The target is a DUF1902 domain-containing protein from Streptomyces.

Target sequence: MATTTYWTWIVECDEPGTGRRIASEGEVLAPLDATEQEIRQRLFPDLTAELQRRYGAGFQVEDLAPSCRFDRK

Starting nanobody sequence: DVQLVESGGGLVQAGGSLRLSCAASGFTFSKYVMYWGRQAPGKGREWVSGIMAITGRAAYASSVKGRFTISRDNAKNTLYLQMNNLKPEDTALYYCVKPPVPNIMIEGDTDEDDYWGQGTQVTVSS

Backbone model:
């Protein structure tokens, strides 16, 4: 396994129907050489599950075309 | 236990300024999105402004944009609201609010599970 570190992540999109801005940020442990796709794969299932509490079981974060930023700490 | 203690409210003339503070304890303040809410007499709760924990990105209700500034000091576990050019319609009980989960802000939204403090009264006379 490659050495791991914390990555800061920021995800933003517009709420369906209302257009209200949704923003989320946090940290995730991932390899130093992780790609954005790999970070997204670790992060998006948890974010989707949390938002499904609000929007229902068919909701997927990817369907909102979110803007993403990932920075190594 | 989560505790949110607001202060800094008072009586002020229209056009005036106030700075609200919220002392937070009982949770990891530096990890949580925080916001200010308010409730005028006979009205429902209104989302006023929110601030992200990591980036410090702020959002504002349209009614206060350009007049209010939210800020936070994570080292002091304190949330602030600078209110300038106050209007009589800003009269309300102002609450510091902690969402139930740390990392999501939806502009203009309140949740039944949000933690609200006891509030600090702001009264703006004409």

All structures and outcomes here are computed, and none has been confirmed by experiment.

## Mutant 1: P100L

The binder's Pro100, in CDR3 (numbered sequentially, not by an antibody scheme), only grazes the target's Arg53. Against the starting design, the P100L variant is predicted to bind tighter, and it becomes the running best. Leu100 makes no lasting target contact, so the contacts do not explain the gain. Removing proline's backbone constraint may help the loop settle.

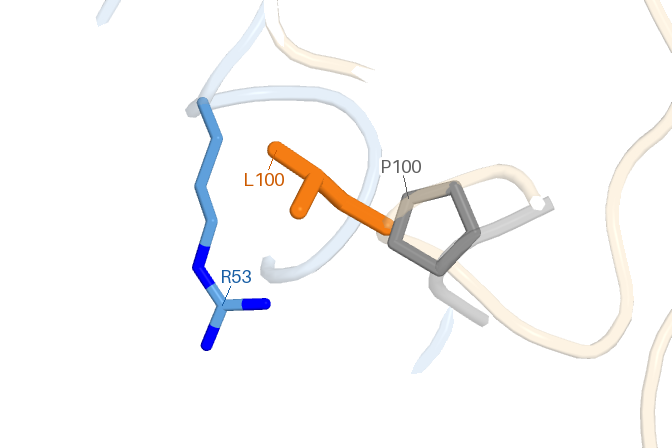
P100L beside the target's Arg53, with the old side chain gray, the new one orange and target residues blue. Dashes in these pictures mark polar contacts in a single prediction; a bond that most other predictions lack is treated as absent in the text.

## Mutant 2: T55G/M105F

In CDR2, Thr55 packs against the target's Glu25 and hydrogen-bonds to it through backbone and side chain. In CDR3, Met105 pairs backbone to backbone with the target's Ala23. T55G/M105F yields a binder predicted to grip far less firmly than the running best. Phe105 keeps the pairing and leans on Ala23, while Gly55 nearly loses Glu25. Either substitution could be responsible.

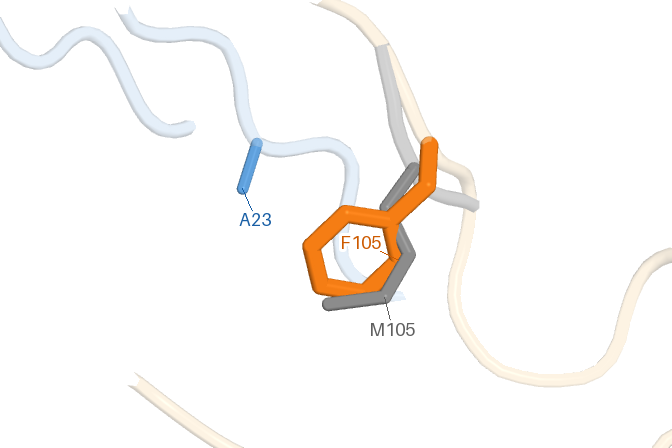
M105F with the target's Ala23.

## Mutant 3: G56N

Gly56, in CDR2, has no stable contact with the target. G56N leaves predicted binding essentially unchanged and is not kept. Asn56 does not engage the target either, which probably explains the indifference.

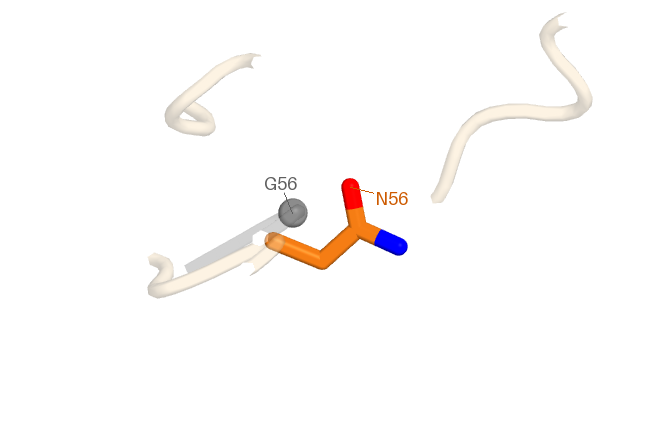
G56N, with no target residue near enough to draw.

## Mutant 4: R57K/M105D/I106W/D111L

Arg57 in CDR2 forms a salt bridge with the target's Glu12, and Met105 pairs with its Ala23. In CDR3, Ile106 rests on the target's Arg20, Ile22 and Arg54, and Asp111 brushes Arg54. The binder bearing these substitutions falls far below the running best in the prediction. No reliable complex emerges, so there are no new contacts to read. Tryptophan may be too large for its site, but no substitution is isolated.

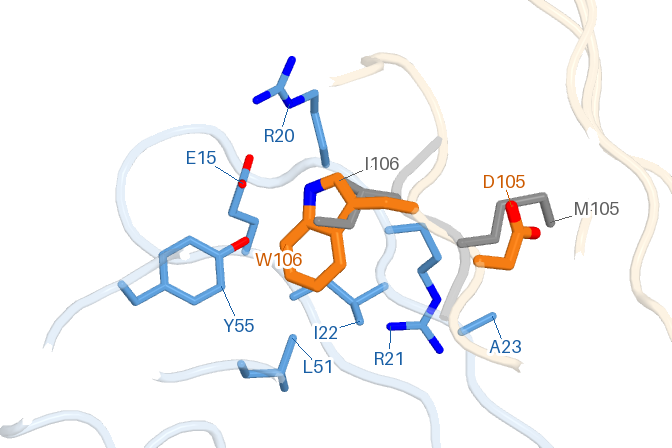
I106W and M105D overlaid on the earlier pose, near the target's Arg20, Ile22 and Ala23.

## Mutant 5: A53L/N103L

Ala53 in CDR2 lightly touches the target's Glu25, and the backbone of Asn103 in CDR3 hydrogen-bonds to its Ser24. Predicted affinity after A53L/N103L is reduced. Leu53 gains nothing, while Leu103 keeps the Ser24 bond, pairs with Glu25's backbone and packs against the target's Trp9. These contacts do not account for the loss, and they show that a richer interface need not be a better one.

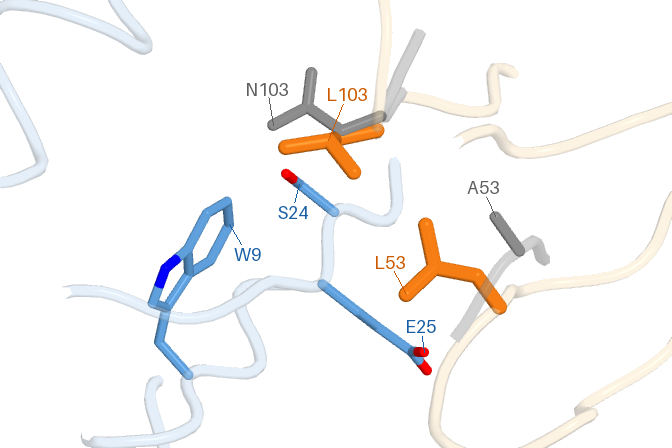
N103L and A53L with the target's Trp9, Ser24 and Glu25.

## Mutant 6: N103A/G108I/D109Q/D111S

Within CDR3, Asn103 bonds to the target's Ser24, Gly108 and Asp111 skim its Arg20 and Arg54 respectively, and Asp109 forms salt bridges with those arginines. This variant is predicted to bind far more weakly than the running best. Its placement on the target is uncertain. Lost charge pairing or reduced flexibility at 108 could contribute, but the effects cannot be separated.

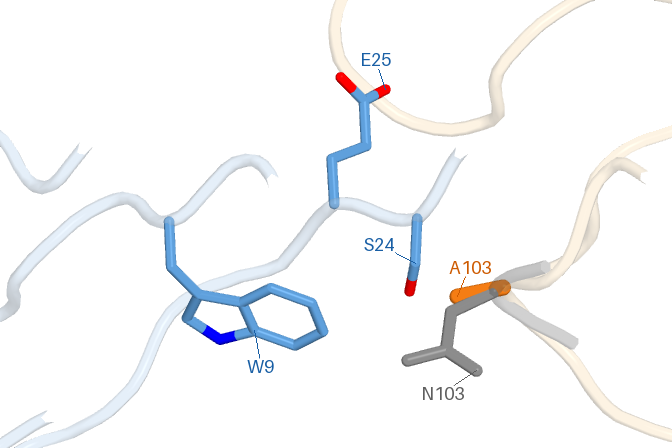
N103A overlaid on the earlier pose, with the target's Trp9, Ser24 and Glu25.

## Mutant 7: M52K/M105V

Met52 in CDR2 lies across the target's strand at Ala23, Ser24 and Glu25, and Met105 pairs with Ala23. M52K/M105V gives a binder expected to hold the target much less firmly than the running best. The model finds no convincing way to dock it. A lysine might seem attractive near Glu25, but burying its charge could be costly, and Val105 may share the blame.

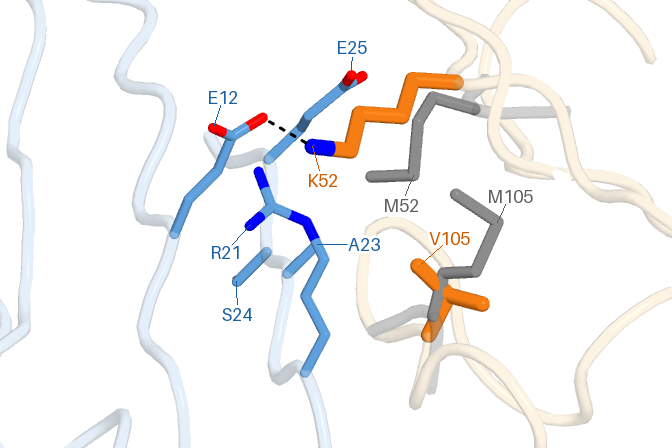
M52K and M105V with the target's Ala23, Ser24 and Glu25.

## Mutant 8: M52L/D109N

Met52 covers the target's Ala23 through Glu25, while Asp109 packs against its Arg20 and pairs by charge with Arg20 and Arg54. M52L/D109N strengthens predicted binding and becomes the running best. Leu52 retains Ala23 and Glu25, and Asn109 holds the same arginines through hydrogen bonds. The binder's Asn103 gains a bond to Glu25's backbone, though Thr55 stops packing on that residue. Salt bridges at 109 appear dispensable, but neither substitution can be credited alone.

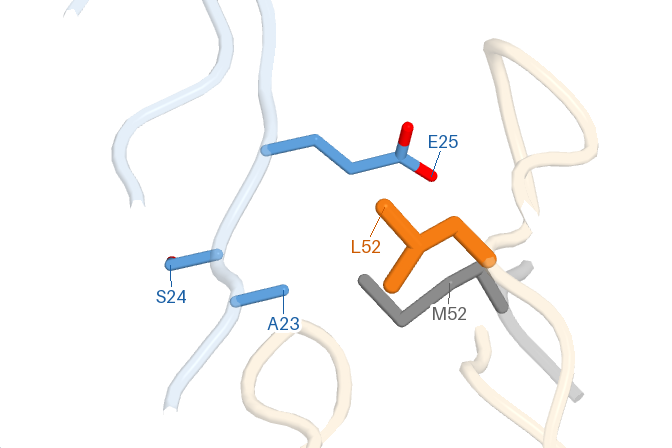
M52L with the target's Ala23, Ser24 and Glu25.

## Mutant 9: L52Y/I54V/I104L/N109K

In CDR2, Leu52 touches the target's Ala23 and Glu25, and Ile54 its Glu25 and Gly26. In CDR3, Ile104 sits against the target's helix at Glu50 and Leu51, while Asn109 bonds to its Arg20 and Arg54. The binder bearing these substitutions greatly underperforms the running best in the model.

Tyr52, Val54 and Leu104 keep similar partners, but Lys109 abandons the arginines for the target's Glu15. The binder's Ala53 and Asn103 each lose a bond to Glu25. Positive charge beside arginines is a plausible, unisolated cause.

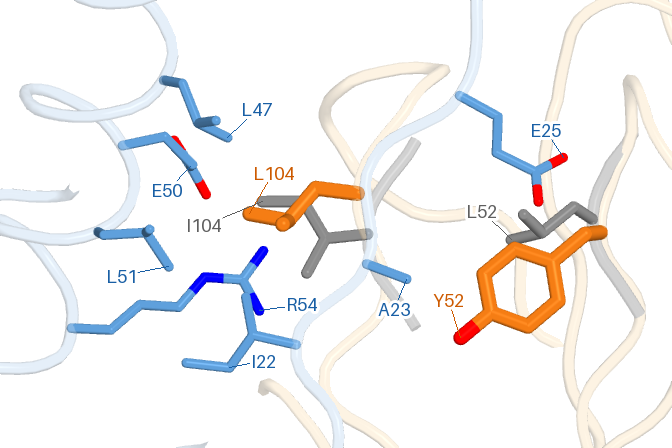
I104L and L52Y with the target's Ala23, Glu25, Glu50 and Leu51.

## Mutant 10: M105F

Met105's contact is its backbone pairing with the target's Ala23. Computed affinity after M105F drops sharply. Phe105 preserves the pairing and adds packing on Ala23, but the binder's Asn103 loses a bond to the target's Glu25, and Asn109 its bond to Arg54. The rigid ring probably displaces the surrounding loop. This substitution may have been enough to cause the loss in mutant 2.

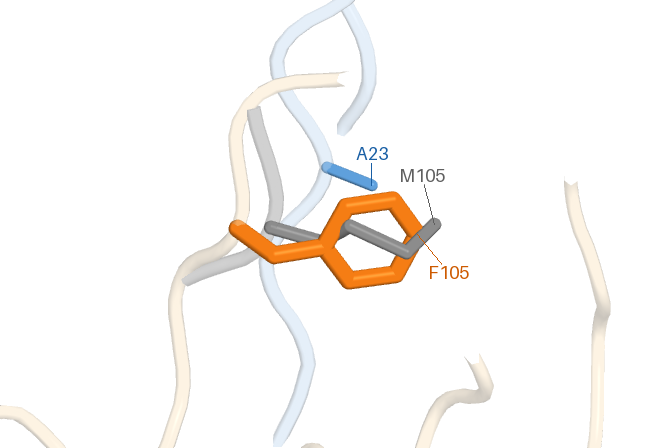
M105F beside the target's Ala23.

## Mutant 11: L52F/I106V/G108M/N109G

Leu52 rests on the target's Ala23 and Glu25. Ile106 packs against its Arg20 and Arg54, Asn109 hydrogen-bonds to them, and Gly108 grazes Arg20. Set against the running best, this variant binds far more weakly in the prediction. Phe52 adds the target's Ser24, Val106 trades Arg54 for Ile22, and Met108 finds no new partner. Gly109 has no side chain to hold the arginines, which may be part of the cost.

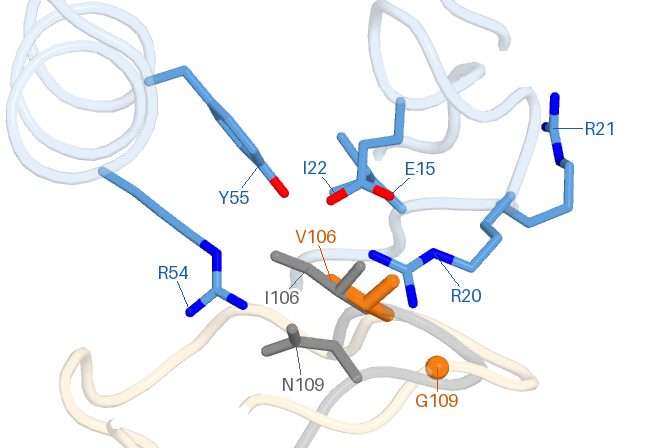
I106V and N109G with the target's Arg20, Ile22 and Arg54.

## Mutant 12: L100P/I106V

Leu100 has no persistent target contact, and Ile106 lies against the target's Arg20 and Arg54. L100P/I106V yields a binder with a looser predicted grip than the running best. Pro100 makes no steady contact, Val106 keeps only Arg20, and the binder's Asn109 loses Arg54. Given mutant 1, restoring proline is a likely contributor, although valine may also matter.

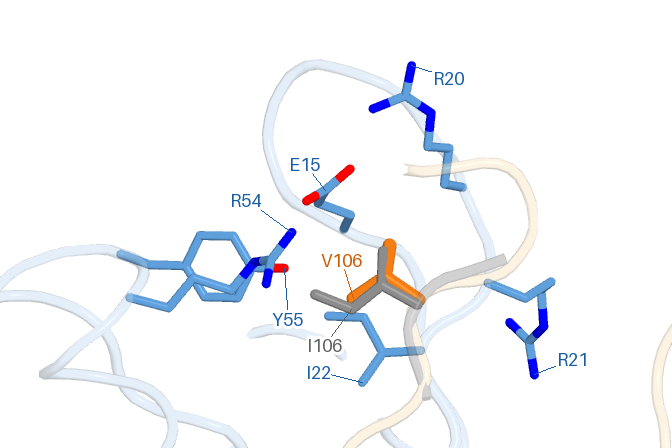
I106V with the target's Arg20, Ile22 and Arg54.

## Mutant 13: I104F

Ile104 packs against the target's helical Glu50 and Leu51. I104F weakens predicted binding. Phe104 additionally reaches the target's Ser24 and Leu47, but the binder's Asn103 loses its hydrogen bonds to Glu25, and Val101 leaves Glu50. The ring seems to gain packing between helix and strand at the expense of the neighboring backbone pairing.

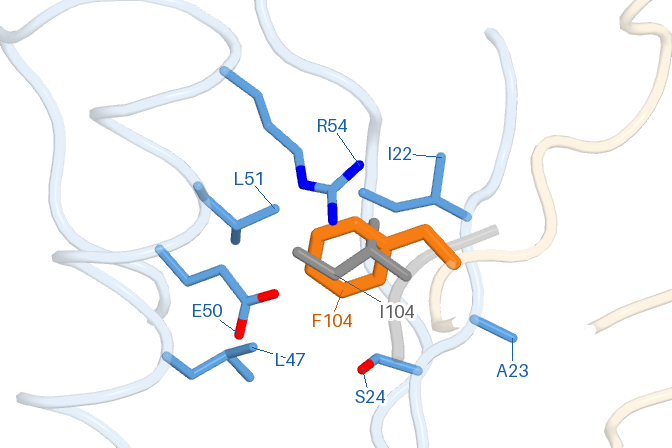
I104F among the target's Ser24, Leu47, Glu50 and Leu51.

## Mutant 14: M105I/N109E

Met105 pairs with the target's Ala23, and Asn109 bonds to its Arg20 and Arg54. The binder bearing M105I/N109E is predicted to underperform the running best. Ile105 maintains the pairing, while Glu109 forms a salt bridge with Arg54 but lets go of Arg20. Glutamate may be too long to suit this site, or branching at 105 may be unfavorable.

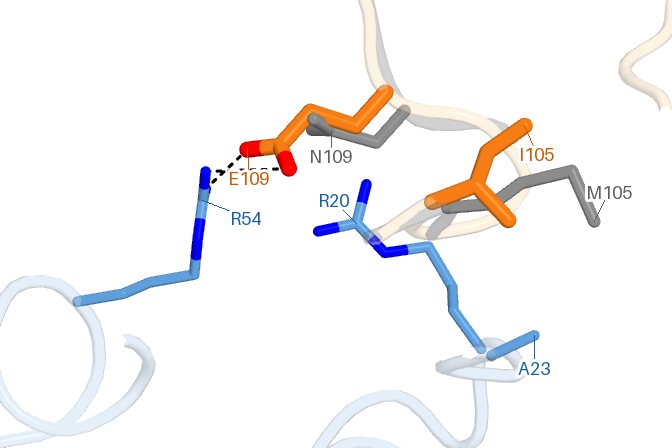
N109E and M105I with the target's Arg20, Ala23 and Arg54.

## Mutant 15: L52I

Leu52 packs against the target's Ala23 and Glu25. Expected affinity after L52I is lower. Ile52 scarcely reaches either residue, and the binder's Thr55 loses its hydrogen bonds to Glu25. Leucine and isoleucine are isomers, so shape is the likely issue: moving the branch appears to unseat this part of CDR2.

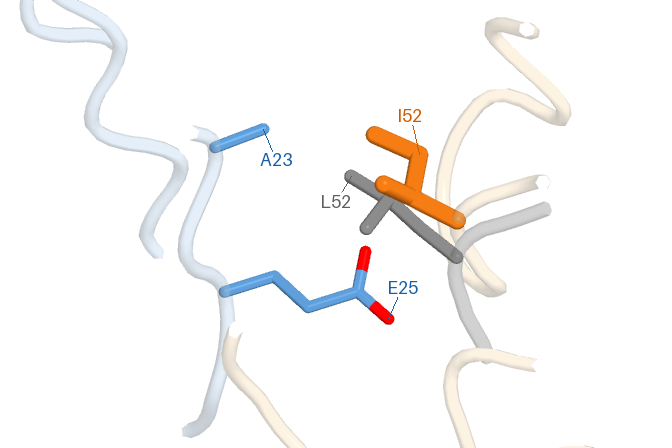
L52I with the target's Ala23 and Glu25.

## Mutant 16: N103Q/M105I/E107Y/N109D

Along CDR3, Asn103 bonds to the target's Ser24 and Glu25, Met105 and Glu107 pair with the backbones of its Ala23 and Arg21, and Asn109 holds its Arg20 and Arg54. This variant's predicted binding is much weaker than that of the running best.

Ile105 stays paired and Asp109 forms a salt bridge with Arg20. However, Gln103 loses its hydrogen bonds, and Tyr107 leaves Arg21 for the target's Glu12 and Ala23. The strand-like pairing frays at both ends, a likely reason for the loss.

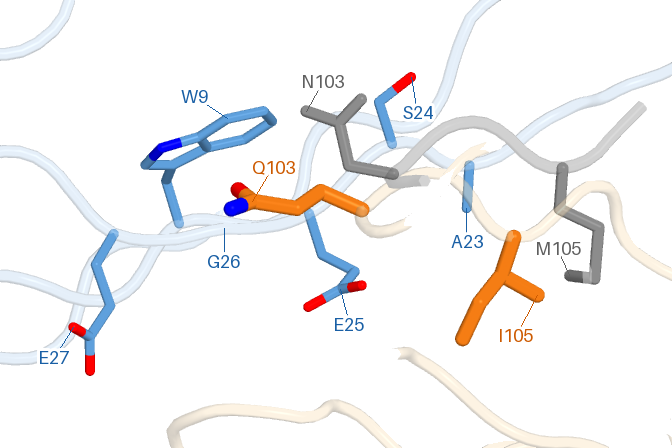
N103Q and M105I with the target's Ala23, Ser24 and Glu25.

## Mutant 17: I104L/I106V

Ile104 touches the target's Glu50 and Leu51, and Ile106 its Arg20 and Arg54. I104L/I106V yields a binder predicted to grip about as firmly as the running best, and it is not kept. Leu104 now packs against the target's Ile22 and Leu51, and Val106 against Arg20 and Ile22. New hydrophobic contact may offset lost contact with the helix. This tolerance also points to proline as the main problem in mutant 12.

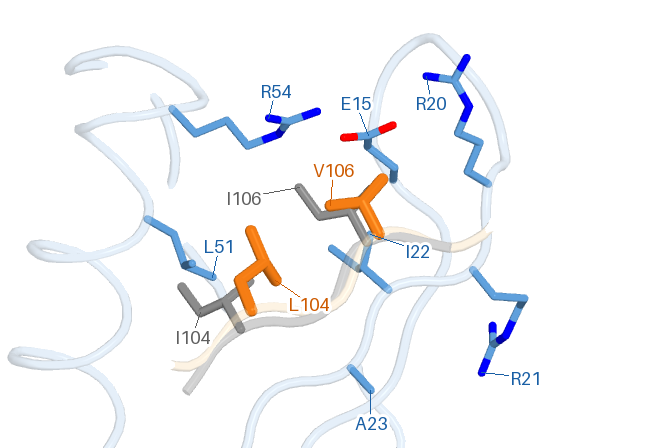
I106V and I104L with the target's Arg20, Ile22, Leu51 and Arg54.

## Mutant 18: L52T/A58T/I104L/I106V

Leu52 lies on the target's Ala23 and Glu25, while Ala58 in CDR2 has no steady partner. Ile104 and Ile106 contact the target's Glu50 and Leu51, and Arg20 and Arg54, respectively. Together the substitutions strengthen predicted binding, giving a new running best.

Thr52 hydrogen-bonds to Glu25, and Thr58 stays clear of the target. Leu104 packs against the target's Ser24 and Leu51, and Val106 against Arg20 and Ile22. The binder's Ile54 also reaches the target's Thr8, and Asn103 bonds to Glu50. Since I104L/I106V was neutral, the gain probably involves the threonines, with Thr52 the more direct candidate.

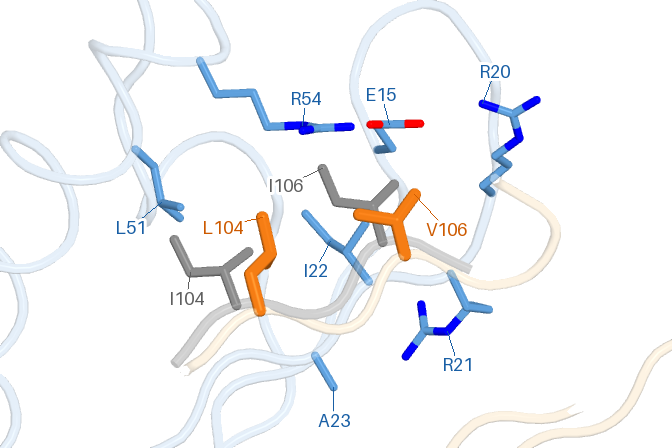
I106V and I104L with the target's Arg20, Ile22, Ala23 and Leu51.

## Mutant 19: T52A

Thr52 packs against the target's Glu25 and hydrogen-bonds to it. The binder bearing T52A is predicted to underperform the running best. Ala52 makes only glancing contact, and a regained bond from the binder's Asn103 to Glu25's backbone does not compensate. This supports a role for threonine's hydroxyl, although its packing is lost too.

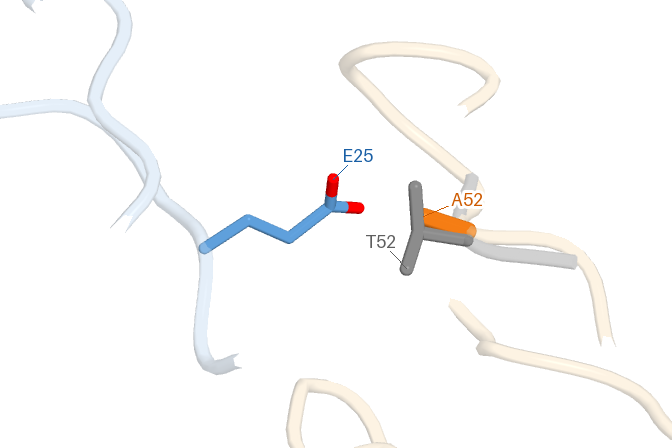
T52A with the target's Glu25.

## What the target wants

The best design is mutant 18, carrying P100L, M52T, A58T, I104L, I106V and D109N relative to the start. It is predicted to bind far better than the starting nanobody, with a confidently modelled interface.

Final sequence: DVQLVESGGGLVQAGGSLRLSCAASGFTFSKYVMYWGRQAPGKGREWVSGITAITGRTAYASSVKGRFTISRDNAKNTLYLQMNNLKPEDTALYYCVKPLVPNLMVEGNTDEDDYWGQGTQVTVSS

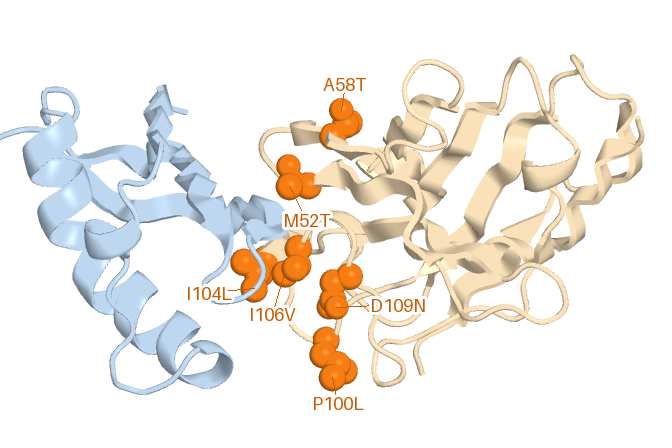
The final complex, with the target pale blue, the binder pale orange and side chains that differ from the start as orange spheres.

The predictions favor a CDR3 that runs along the target's strand, with the binder's Asn103, Met105 and Glu107 pairing through their backbones with its Glu25, Ala23 and Arg21. Between them, modest aliphatic side chains suit 104 and 106, facing the target's Leu51 and Ile22. Position 109 does well with a short polar residue such as asparagine beside the target's Arg20, and leucine is preferred to proline at 100.

In CDR2, the predictions favor surrounding the target's Glu25 with hydrogen-bond donors: the threonine side chains at 52 and 55 and the backbone from 53 to 55. The binder's Arg57 adds a salt bridge to the target's Glu12, though it is never tested alone.

The clearest things to avoid are phenylalanine at 104 or 105 and isoleucine or alanine at 52. Lysine at 52 or 109 and replacements of Asn103 also fare poorly, but only alongside other changes. In these models, extra packing is a poor trade when it disturbs the hydrogen bonds along the target's strand.